# Fitting a two-helix minibinder to a halobacterial nucleotidyltransferase domain protein

The surface this binder covers is a helix on a nucleotidyltransferase domain protein from Halobacteria, together with the loops at either end. Alanines, valines and a leucine form a nonpolar stripe along the helix, bordered by arginines and a histidine. The 64-residue binder lays its own two helices along that stripe.

Target sequence: MSRDERPETRLDDAVREQLERVLAEHPVSFAMLFGSAGRETLSDTSALDLAVEFESLRPTDDGYSQVYLELTAAVDDAVSRSVDVVDIHSMSPAFARAAFDHGVVLVGSDAQRERLERDLAGEASTVADAHERVAAAANRLREGQ

Starting binder: SAREALRRMKEILRRMEEVVERLKEMQRRGDADPVEVRRLFEELDELEEEFEEQERRYKELEAQ

The predicted pose of the binder on its target:
């Protein structure tokens, strides 16, 4: 019932097209929407969460801040929604894990997504692993009584 | 005392469960703050170490 009361709107085609167009004008090799947009629970007023990878620049490189700011300014100008841009290489493994679980690729291939997911989230403690650790502790407590 | 160690284990487990529930909520939303996620996994690691310490203490005291 509550699902039917919410707009179950997938990302507006116009907003998606705006994003893809601006991303194509910048040195972006991979881009993925995540968060509520990735789970298809996006409302009209929600900020979009966008993960990006630049072609040859990483957050620790000289000149990075300018490239990042140029992209964010262009996105703010071109897209009719609030967009939070996160560099995928600045994510912790755990955050990357969460982002990839429901991510929607805008730029790049499924193969790139798979490689990035493996490289960036590979050592992350997953929530499923955390759940299993707690379940094991609970079982040991019960058996020790 | 063995009873005190057992009580501590129960308290630690309850907190571990809370941490996991918070992680599940963050994963479901997909708006996870990476600093908060890292903090929660570090807390879980610390809690698990303390749980194991109390478990060793409990077993040692019970054997006496």
């Amino acid at each position: 019932m509550s699902r039917d009361e919410r707009p179950e709107t997938r990302l507006d085609d116009a907003v998606r097209e705006q994003l893809e167009r601006v991303l194509a004008e910048h040195p972006v090799s991979f881009a993925m929407l995540f968060g509520s947009a990735g789970r298809e629970t996006l409302s009209d007023t929600s900020a979009l969460d966008l993960a990006v990878e630049f072609e040859s620049l990483r957050p620790t490189d000289d000149g990075y801040s300018q490239v990042y700011l140029e992209l964010t300014a262009a996105v703010d100008d071109a897209v009719s929604r609030s967009v939070d841009v996160v560099d995928i290489h600045s994510m912790s493994p755990a955050f990357a894990r969460a982002a990839f679980d429901h991510g929607v690729v805008l730029v790049g291939s499924d193969a790139q997504r798979e490689r990035l997911e493996r490289d960036l989230a590979g050592e992350a403690s997953t929530v499923a692993d955390a759940h299993e650790r707690v379940a094991a502790a609970a079982n040991r407590l019960r058996e020790g009584q | 005392s063995a009873r005190e160690a057992l009580r501590r284990m129960k308290e630690i487990l309850r907190r571990m469960e809370e941490v996991v529930e918070r992680l599940k909520e963050m994963q479901r939303r997909g708006d996870a703050d990476p600093v908060e996620v890292r903090r929660l996994f570090e807390e879980l690691d610390e809690l698990e170490e303390e749980f194991e310490e109390q478990e060793r203490r409990y077993k040692e005291l019970e054997a006496q």

On binder helix 1, M9, L13, M16 and V20 follow the stripe from target L141 back to A130. Helix 2 adds L44 and F51, and sets acidic side chains against target R133 and R140.

All structures and outcomes here are predictions from a structural model, plausible but untested by experiment. Each round alters the working design, meaning the best one so far, and is compared with it.

## The ends of the target helix

Round 1 tries F41→Y on binder helix 2, and computed binding stays level. The phenylalanine rests against target loop residues S125 and T126. Tyrosine adds only a hydroxyl, but the model cannot place this variant reliably, so what that group does is unknown. F41 stays.

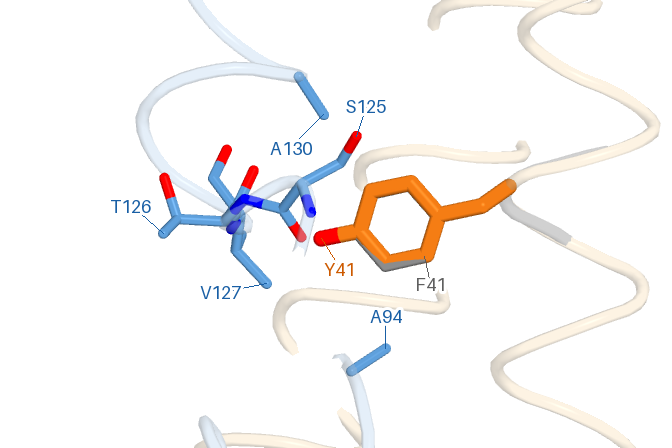
F41→Y overlaid on the earlier pose near target S125, T126 and V127, with the old side chain in gray, the new one in orange and target residues in blue. The close-ups each come from a single predicted structure, whose polar contacts are dashed; some don't hold up in repeat predictions, and the text doesn't count them.

Round 2 pairs L6→A on helix 1 with V37→M on helix 2, and the calculation is indifferent. L6 lies against target Q145, whereas alanine only grazes Q145 and L141. V37 has no lasting contact, and methionine just reaches target E123 and V127. The leucine's contact appears dispensable, but neither change is kept.

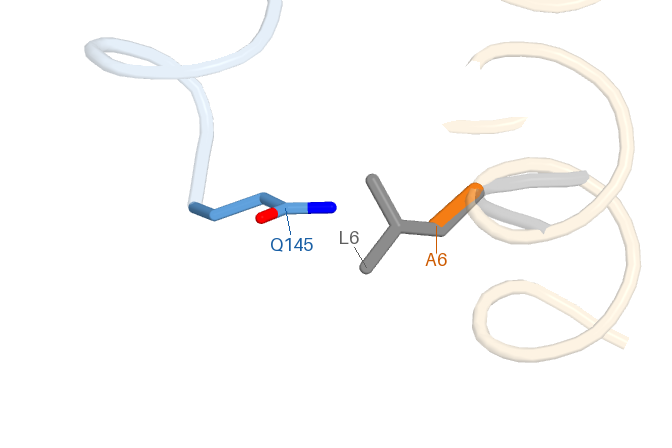
Binder L6→A beside target Q145.

Round 3 makes K24→T, late in helix 1, which is expected to help. Lysine both leans on target H131 and hydrogen-bonds to it. Threonine keeps the hydrogen bond through a short, uncharged side chain. One possible reason for the gain is that a positive charge is unwelcome beside this histidine, on a helix that already carries arginines. T24 joins the working design.

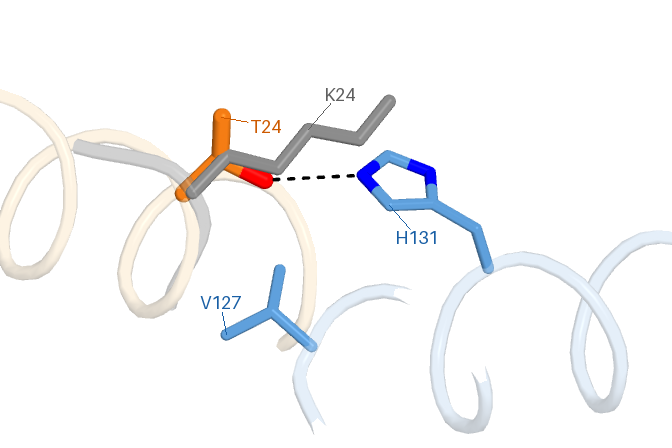
Binder K24→T with target V127 and H131.

In round 4, K10→R on helix 1 is predicted to be tolerated, without benefit. Both side chains lie against target L141, and arginine's broader tip adds a hydrogen bond to target Q145. A bond to the very end of a chain, where water competes for it, may be worth little. K10 remains.

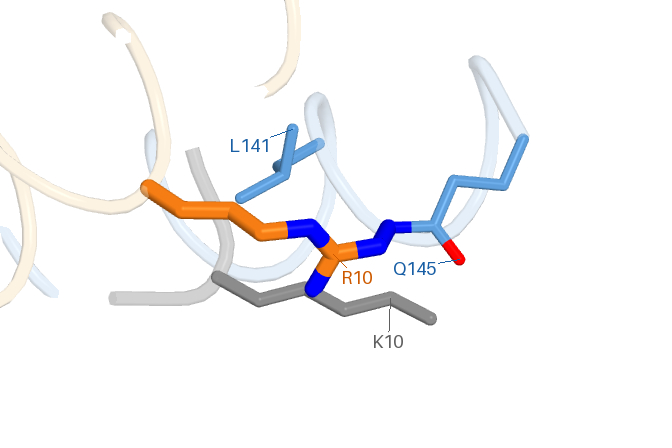
Binder K10→R with target L141 and Q145.

## The nonpolar stripe and its borders

Round 5 tries F51→L on helix 2, and computed binding goes down. The phenylalanine covers target A137, whose tiny side chain leaves room for a large partner. Leucine may fill that space less well, although the variant has no dependable pose to confirm it. The working design keeps F51.

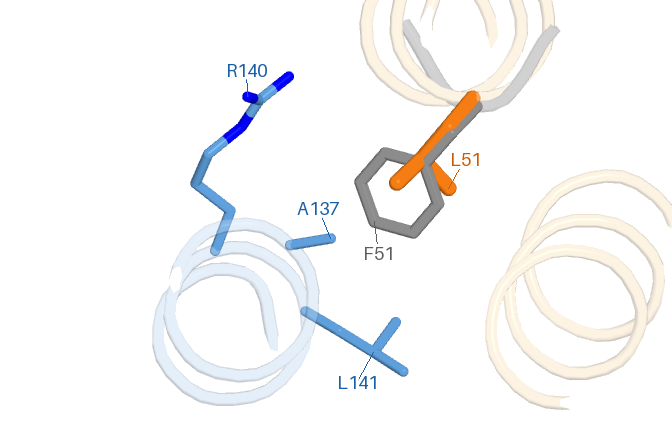
Binder F51→L overlaid on the earlier pose, near target A137, R140 and L141.

Round 6 combines Q27→E on helix 1 with F41→W on helix 2, for no appreciable difference in computed binding. Glutamate touches target V127 as glutamine does. F41, which now sits against target T126 and V127, gives way to a larger ring that meets A94, S125, T126 and A130. Binder P34 also picks up target F95 and A98. The contacts do not explain why this broader footprint earns nothing, and the pair is set aside.

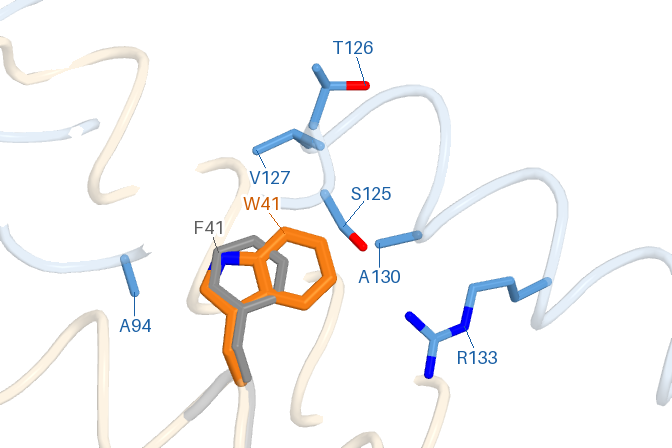
Binder F41→W among target A94, S125, T126 and A130.

Round 7 brings M16→F on helix 1 and F41→R on helix 2, a combination strongly disfavored by the calculation. M16 ordinarily meets target V134 in mid-stripe, while F41 covers target T126 and V127. The variant's placement is uncertain. A rigid ring might crowd V134, or arginine might bring an unwanted charge near target R133, but the two effects cannot be separated. Both changes are dropped.

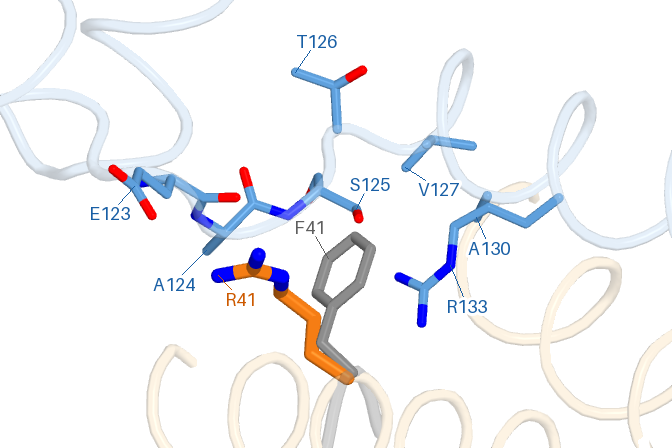
Binder F41→R overlaid on the earlier pose, near target T126, V127, A130 and R133.

With T24→V on helix 1, round 8 is predicted to be damaging. Valine has nearly the shape of threonine, with a methyl replacing the hydroxyl, so its side chain cannot hydrogen-bond to target H131. No trustworthy pose emerges, but such a close comparison suggests that the polar group matters. T24 stays.

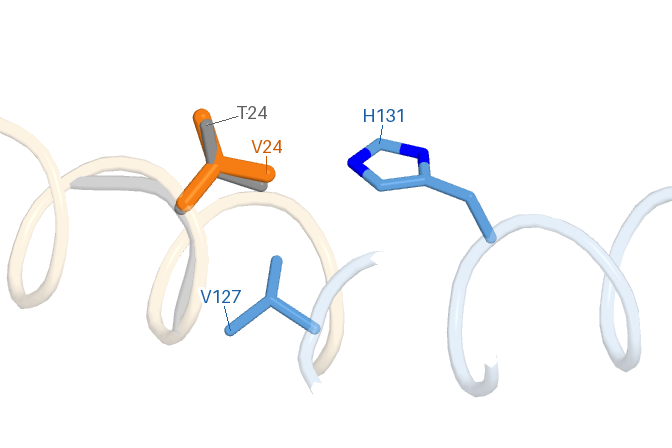
Binder T24→V overlaid on the earlier pose, beside target V127 and H131.

Round 9 makes L13→W on helix 1 and is expected to hurt. Leucine nestles against target A137 and A138, where small side chains let the helices approach closely. Tryptophan may be too bulky for that gap, though the model settles on no clear arrangement. L13 is retained.

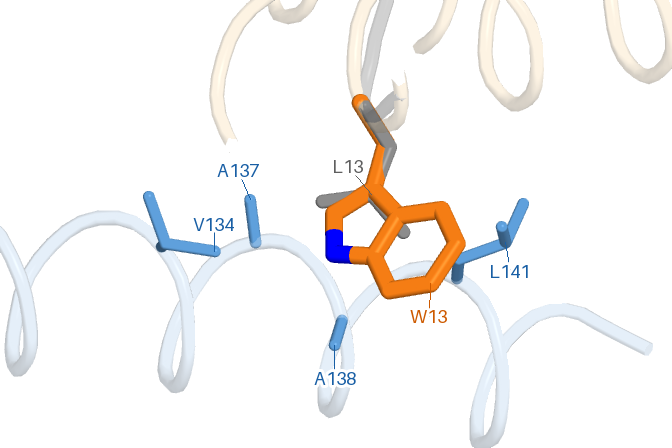
Binder L13→W overlaid on the earlier pose, facing target V134, A137, A138 and L141.

Round 10 tries E52→N on helix 2, leaving computed binding about where it is. A salt bridge to target R140 becomes a hydrogen bond from a neutral amide. The charge at this position seems optional, perhaps because binder E55 can also pair with that arginine. The change is not adopted.

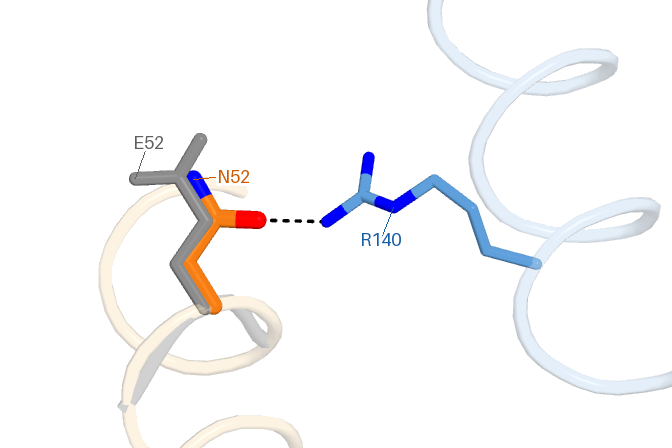
Binder E52→N beside target R140.

## The start of binder helix 2

Round 11 introduces V35→F, just past the turn between the binder's helices, and computed binding goes up. Valine makes no consistent contact with the target. Phenylalanine reaches target F34, D49 and F95, a patch apart from the stripe. Nearby, binder P34 settles against target F34 and F95, and the backbone of binder G30 hydrogen-bonds to target H102.

Aromatic rings bury a good deal of nonpolar surface when they cluster, so the new ring probably gives the binder a second anchor. F35 is carried forward.

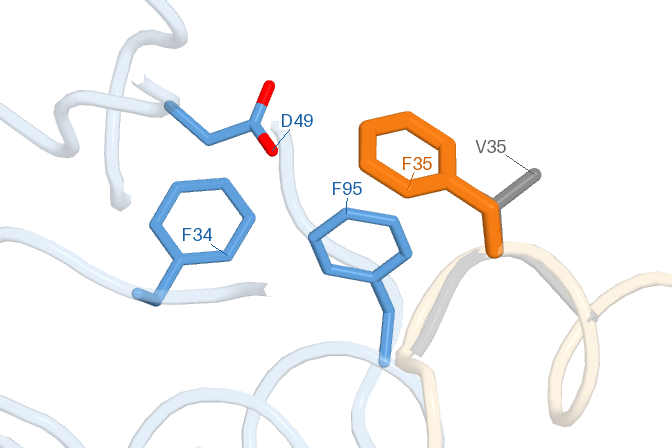
Binder V35→F with target F34, D49 and F95.

Round 12 makes R38→A and E42→D on the next turns of helix 2, and the calculation strongly favors the pair. R38 touches target F95, while alanine fits against both A94 and F95. E42 has no regular partner, but the shorter aspartate hydrogen-bonds to target S92.

The neighbors shift too. Binder F35 adds target G35 and A98, binder P34 trades target F34 and F95 for H102, and binder G30 loses its bond to H102. Shorter side chains plausibly let this end of the helix seat more closely, though neither change can be credited alone. Both enter the working design.

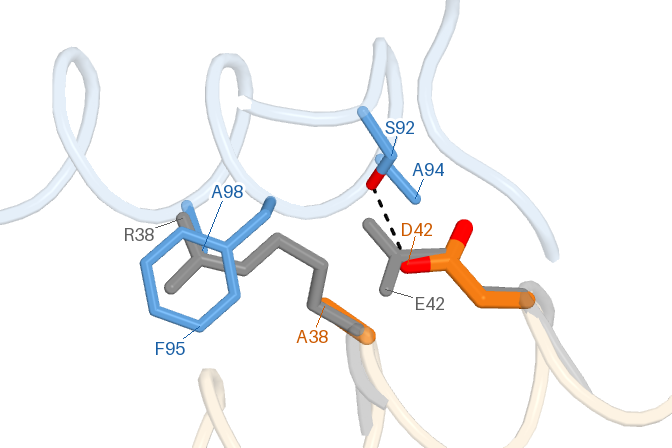
Binder R38→A and E42→D with target S92, A94, F95 and A98.

## Around the target's arginines

Round 13 tests E52→G on helix 2, which is predicted to be neutral. The salt bridge to target R140 dwindles to a glancing contact, while binder F51 comes to rest against that arginine. As with asparagine here, the glutamate seems unnecessary. Glycine, generally a poor helix former, offers no gain either, and E52 stays.

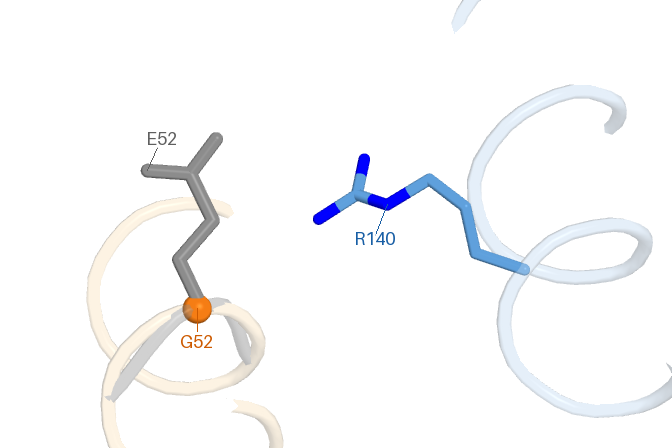
Binder E52→G beside target R140.

Round 14 couples E17→K on helix 1 with L44→E on helix 2, and computed binding falls sharply. Lysine makes fuller contact with target V134 than E17 does. L44, however, sits snugly against target A130 and R133, and glutamate only skims those residues and V134. Elsewhere, binder F35 loses target A98 and A99, binder P34 moves from target H102 to A98, and binder F41 gains target A94 and V127.

The likeliest cost is putting a charge where leucine covers the nonpolar stripe, even with an arginine close by. The lysine may contribute too, and neither change is kept.

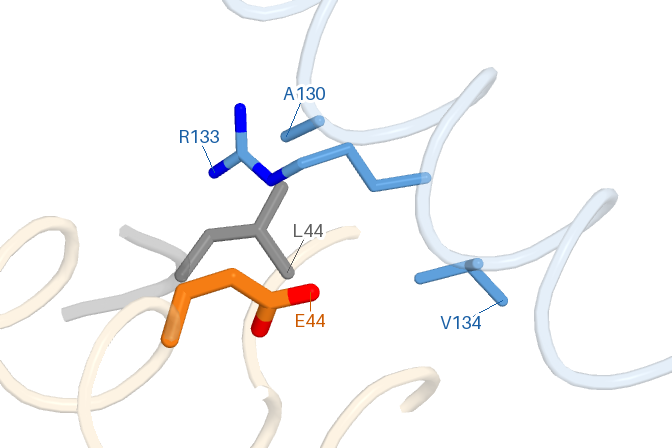
Binder L44→E with target A130, R133 and V134.

## Both ends of binder helix 2

In round 15, F35→M and E62→R, at opposite ends of helix 2, are predicted to be very damaging. F35 spans target F34, G35, F95, A98 and A99, of which methionine retains only F95. Position 62 merely brushes target G144 with either side chain.

Binder D42 also loses its bond to target S92, binder P34 slips from target H102 to F34 and F95, and the backbone of binder G30 bonds to target R39. This points to the missing ring unseating the region, although that change is not tested alone. The pair is discarded.

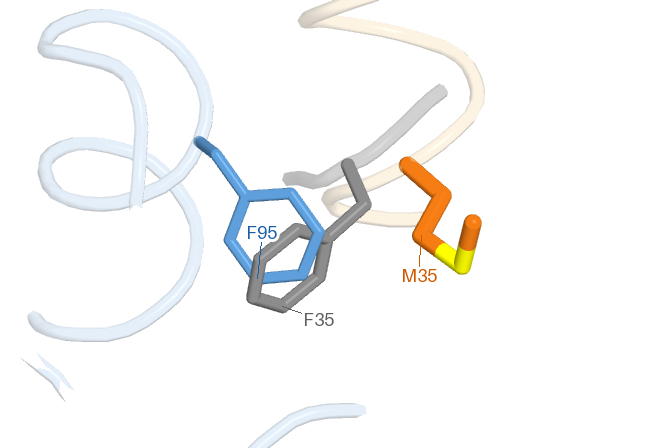
Binder F35→M beside target F95.

Round 16 makes E55→Q and E62→S toward the binder's C-terminus, and computed binding holds steady. Glutamine still lies against target R140 but gives up the salt bridge, and serine loses the faint contact with target G144. Binder E52 remains available to R140, which may cushion the loss. The working design is unchanged.

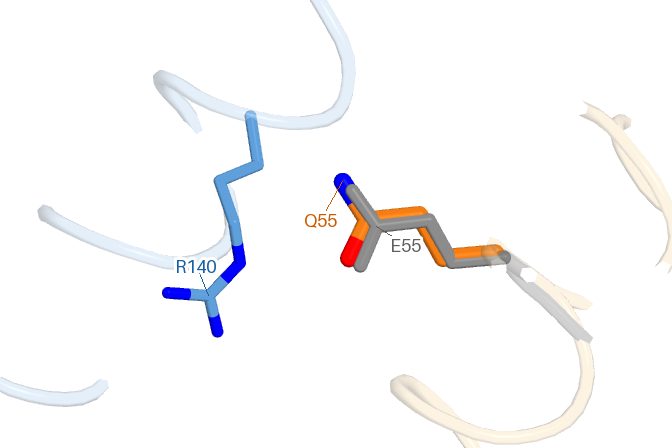
Binder E55→Q beside target R140.

Y58→F, late in helix 2, is the change in round 17, and the calculation shows no preference. Tyrosine hydrogen-bonds to the backbone of target G144. Phenylalanine lacks the hydroxyl and simply rests on that glycine, suggesting that this peripheral bond adds little over ring contact. Y58 stays.

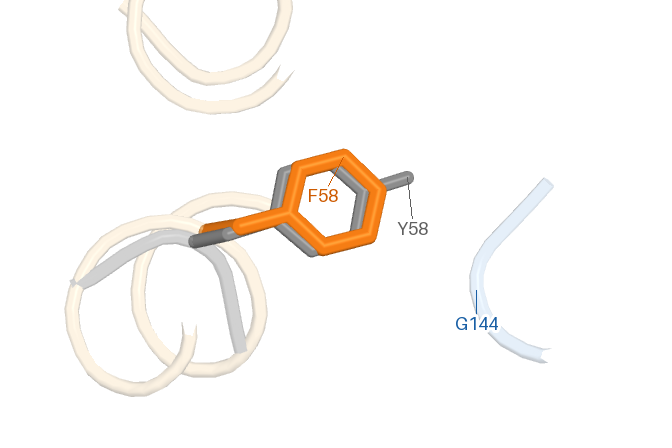
Binder Y58→F beside target G144.

## Polar contacts at the rim

Round 18 tries T24→E on helix 1, which is expected neither to help nor to hurt. Glutamate keeps the hydrogen bond to target H131 and also lies against it, much as the original lysine does. Since a long side chain can match threonine, shortness is unlikely to be the key. A hydrogen-bonding group without positive charge would fit the results for lysine, threonine, valine and glutamate alike. T24 is retained.

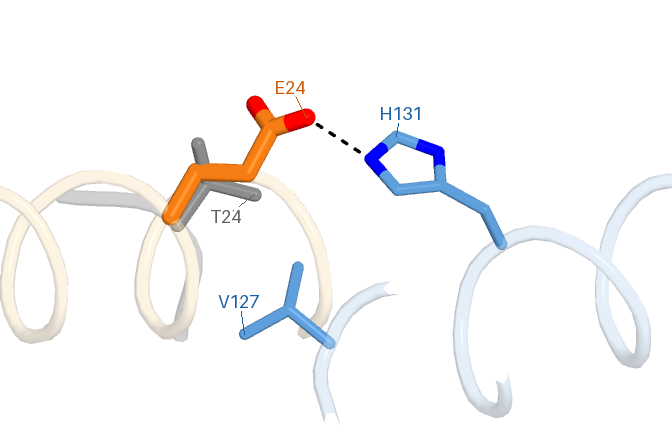
Binder T24→E with target V127 and H131.

Round 19 combines R39→K and D42→L on binder helix 2, and is expected to hurt a great deal. Binder R39 has no persistent contact, whereas lysine reaches target F95. Leucine still touches target S92 but cannot replace the aspartate's hydrogen bond. Covering a serine hydroxyl with a nonpolar group could be costly, as could bringing lysine up to the aromatic patch, and this round cannot distinguish them. Neither change is carried forward.

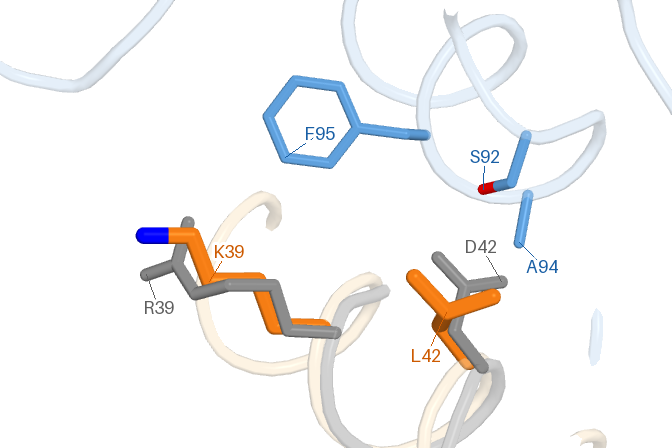
Binder D42→L and R39→K with target S92, A94 and F95.

## The whole interface

The best design is the one reached in round 12, carrying K24→T, V35→F, R38→A and E42→D. Its computed binding is far better than that of the starting binder, and the model is confident in its interface.

Final binder: SAREALRRMKEILRRMEEVVERLTEMQRRGDADPFEVARLFDELDELEEEFEEQERRYKELEAQ

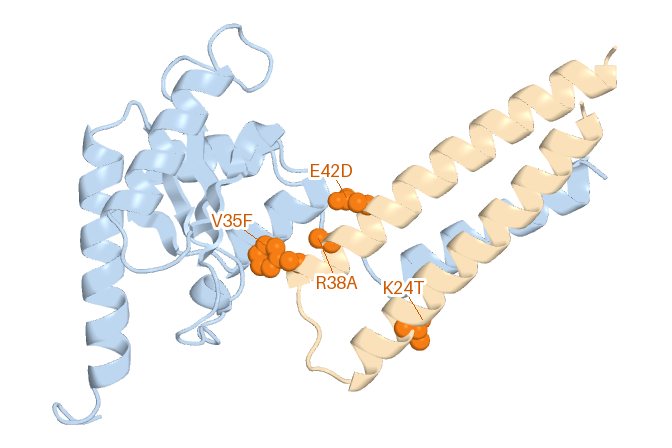
The final complex, with the target in pale blue, the binder in pale orange and side chains that differ from the start as orange spheres.

The predictions favor a binder that covers the target's nonpolar stripe with well-fitted hydrophobic side chains, here L13, M16, V20, L44 and F51. Tryptophan at 13 and leucine at 51 are each disfavored, so size appears to matter in both directions. Binder position 41 accepts all the aromatic residues tried.

They also favor reaching the patch around target F34 and F95. The preferred binder combination is an aromatic ring at 35, a small residue at 38 and a short hydrogen-bond acceptor at 42 facing target S92, with the last two supported only as a pair. At binder position 24, a neutral or acidic hydrogen-bonding partner suits target H131.

Binder D45 and E48 pair with target R133, though their importance is untested. Binder E52 and E55 can each give up the salt bridge to target R140 while the other remains, and contacts near the target's C-terminus seem forgiving. The changes most worth avoiding, each implicated as part of a pair, are a charge at binder position 41 or 44, a bulky ring at 16, loss of the ring at 35 and a nonpolar side chain at 42.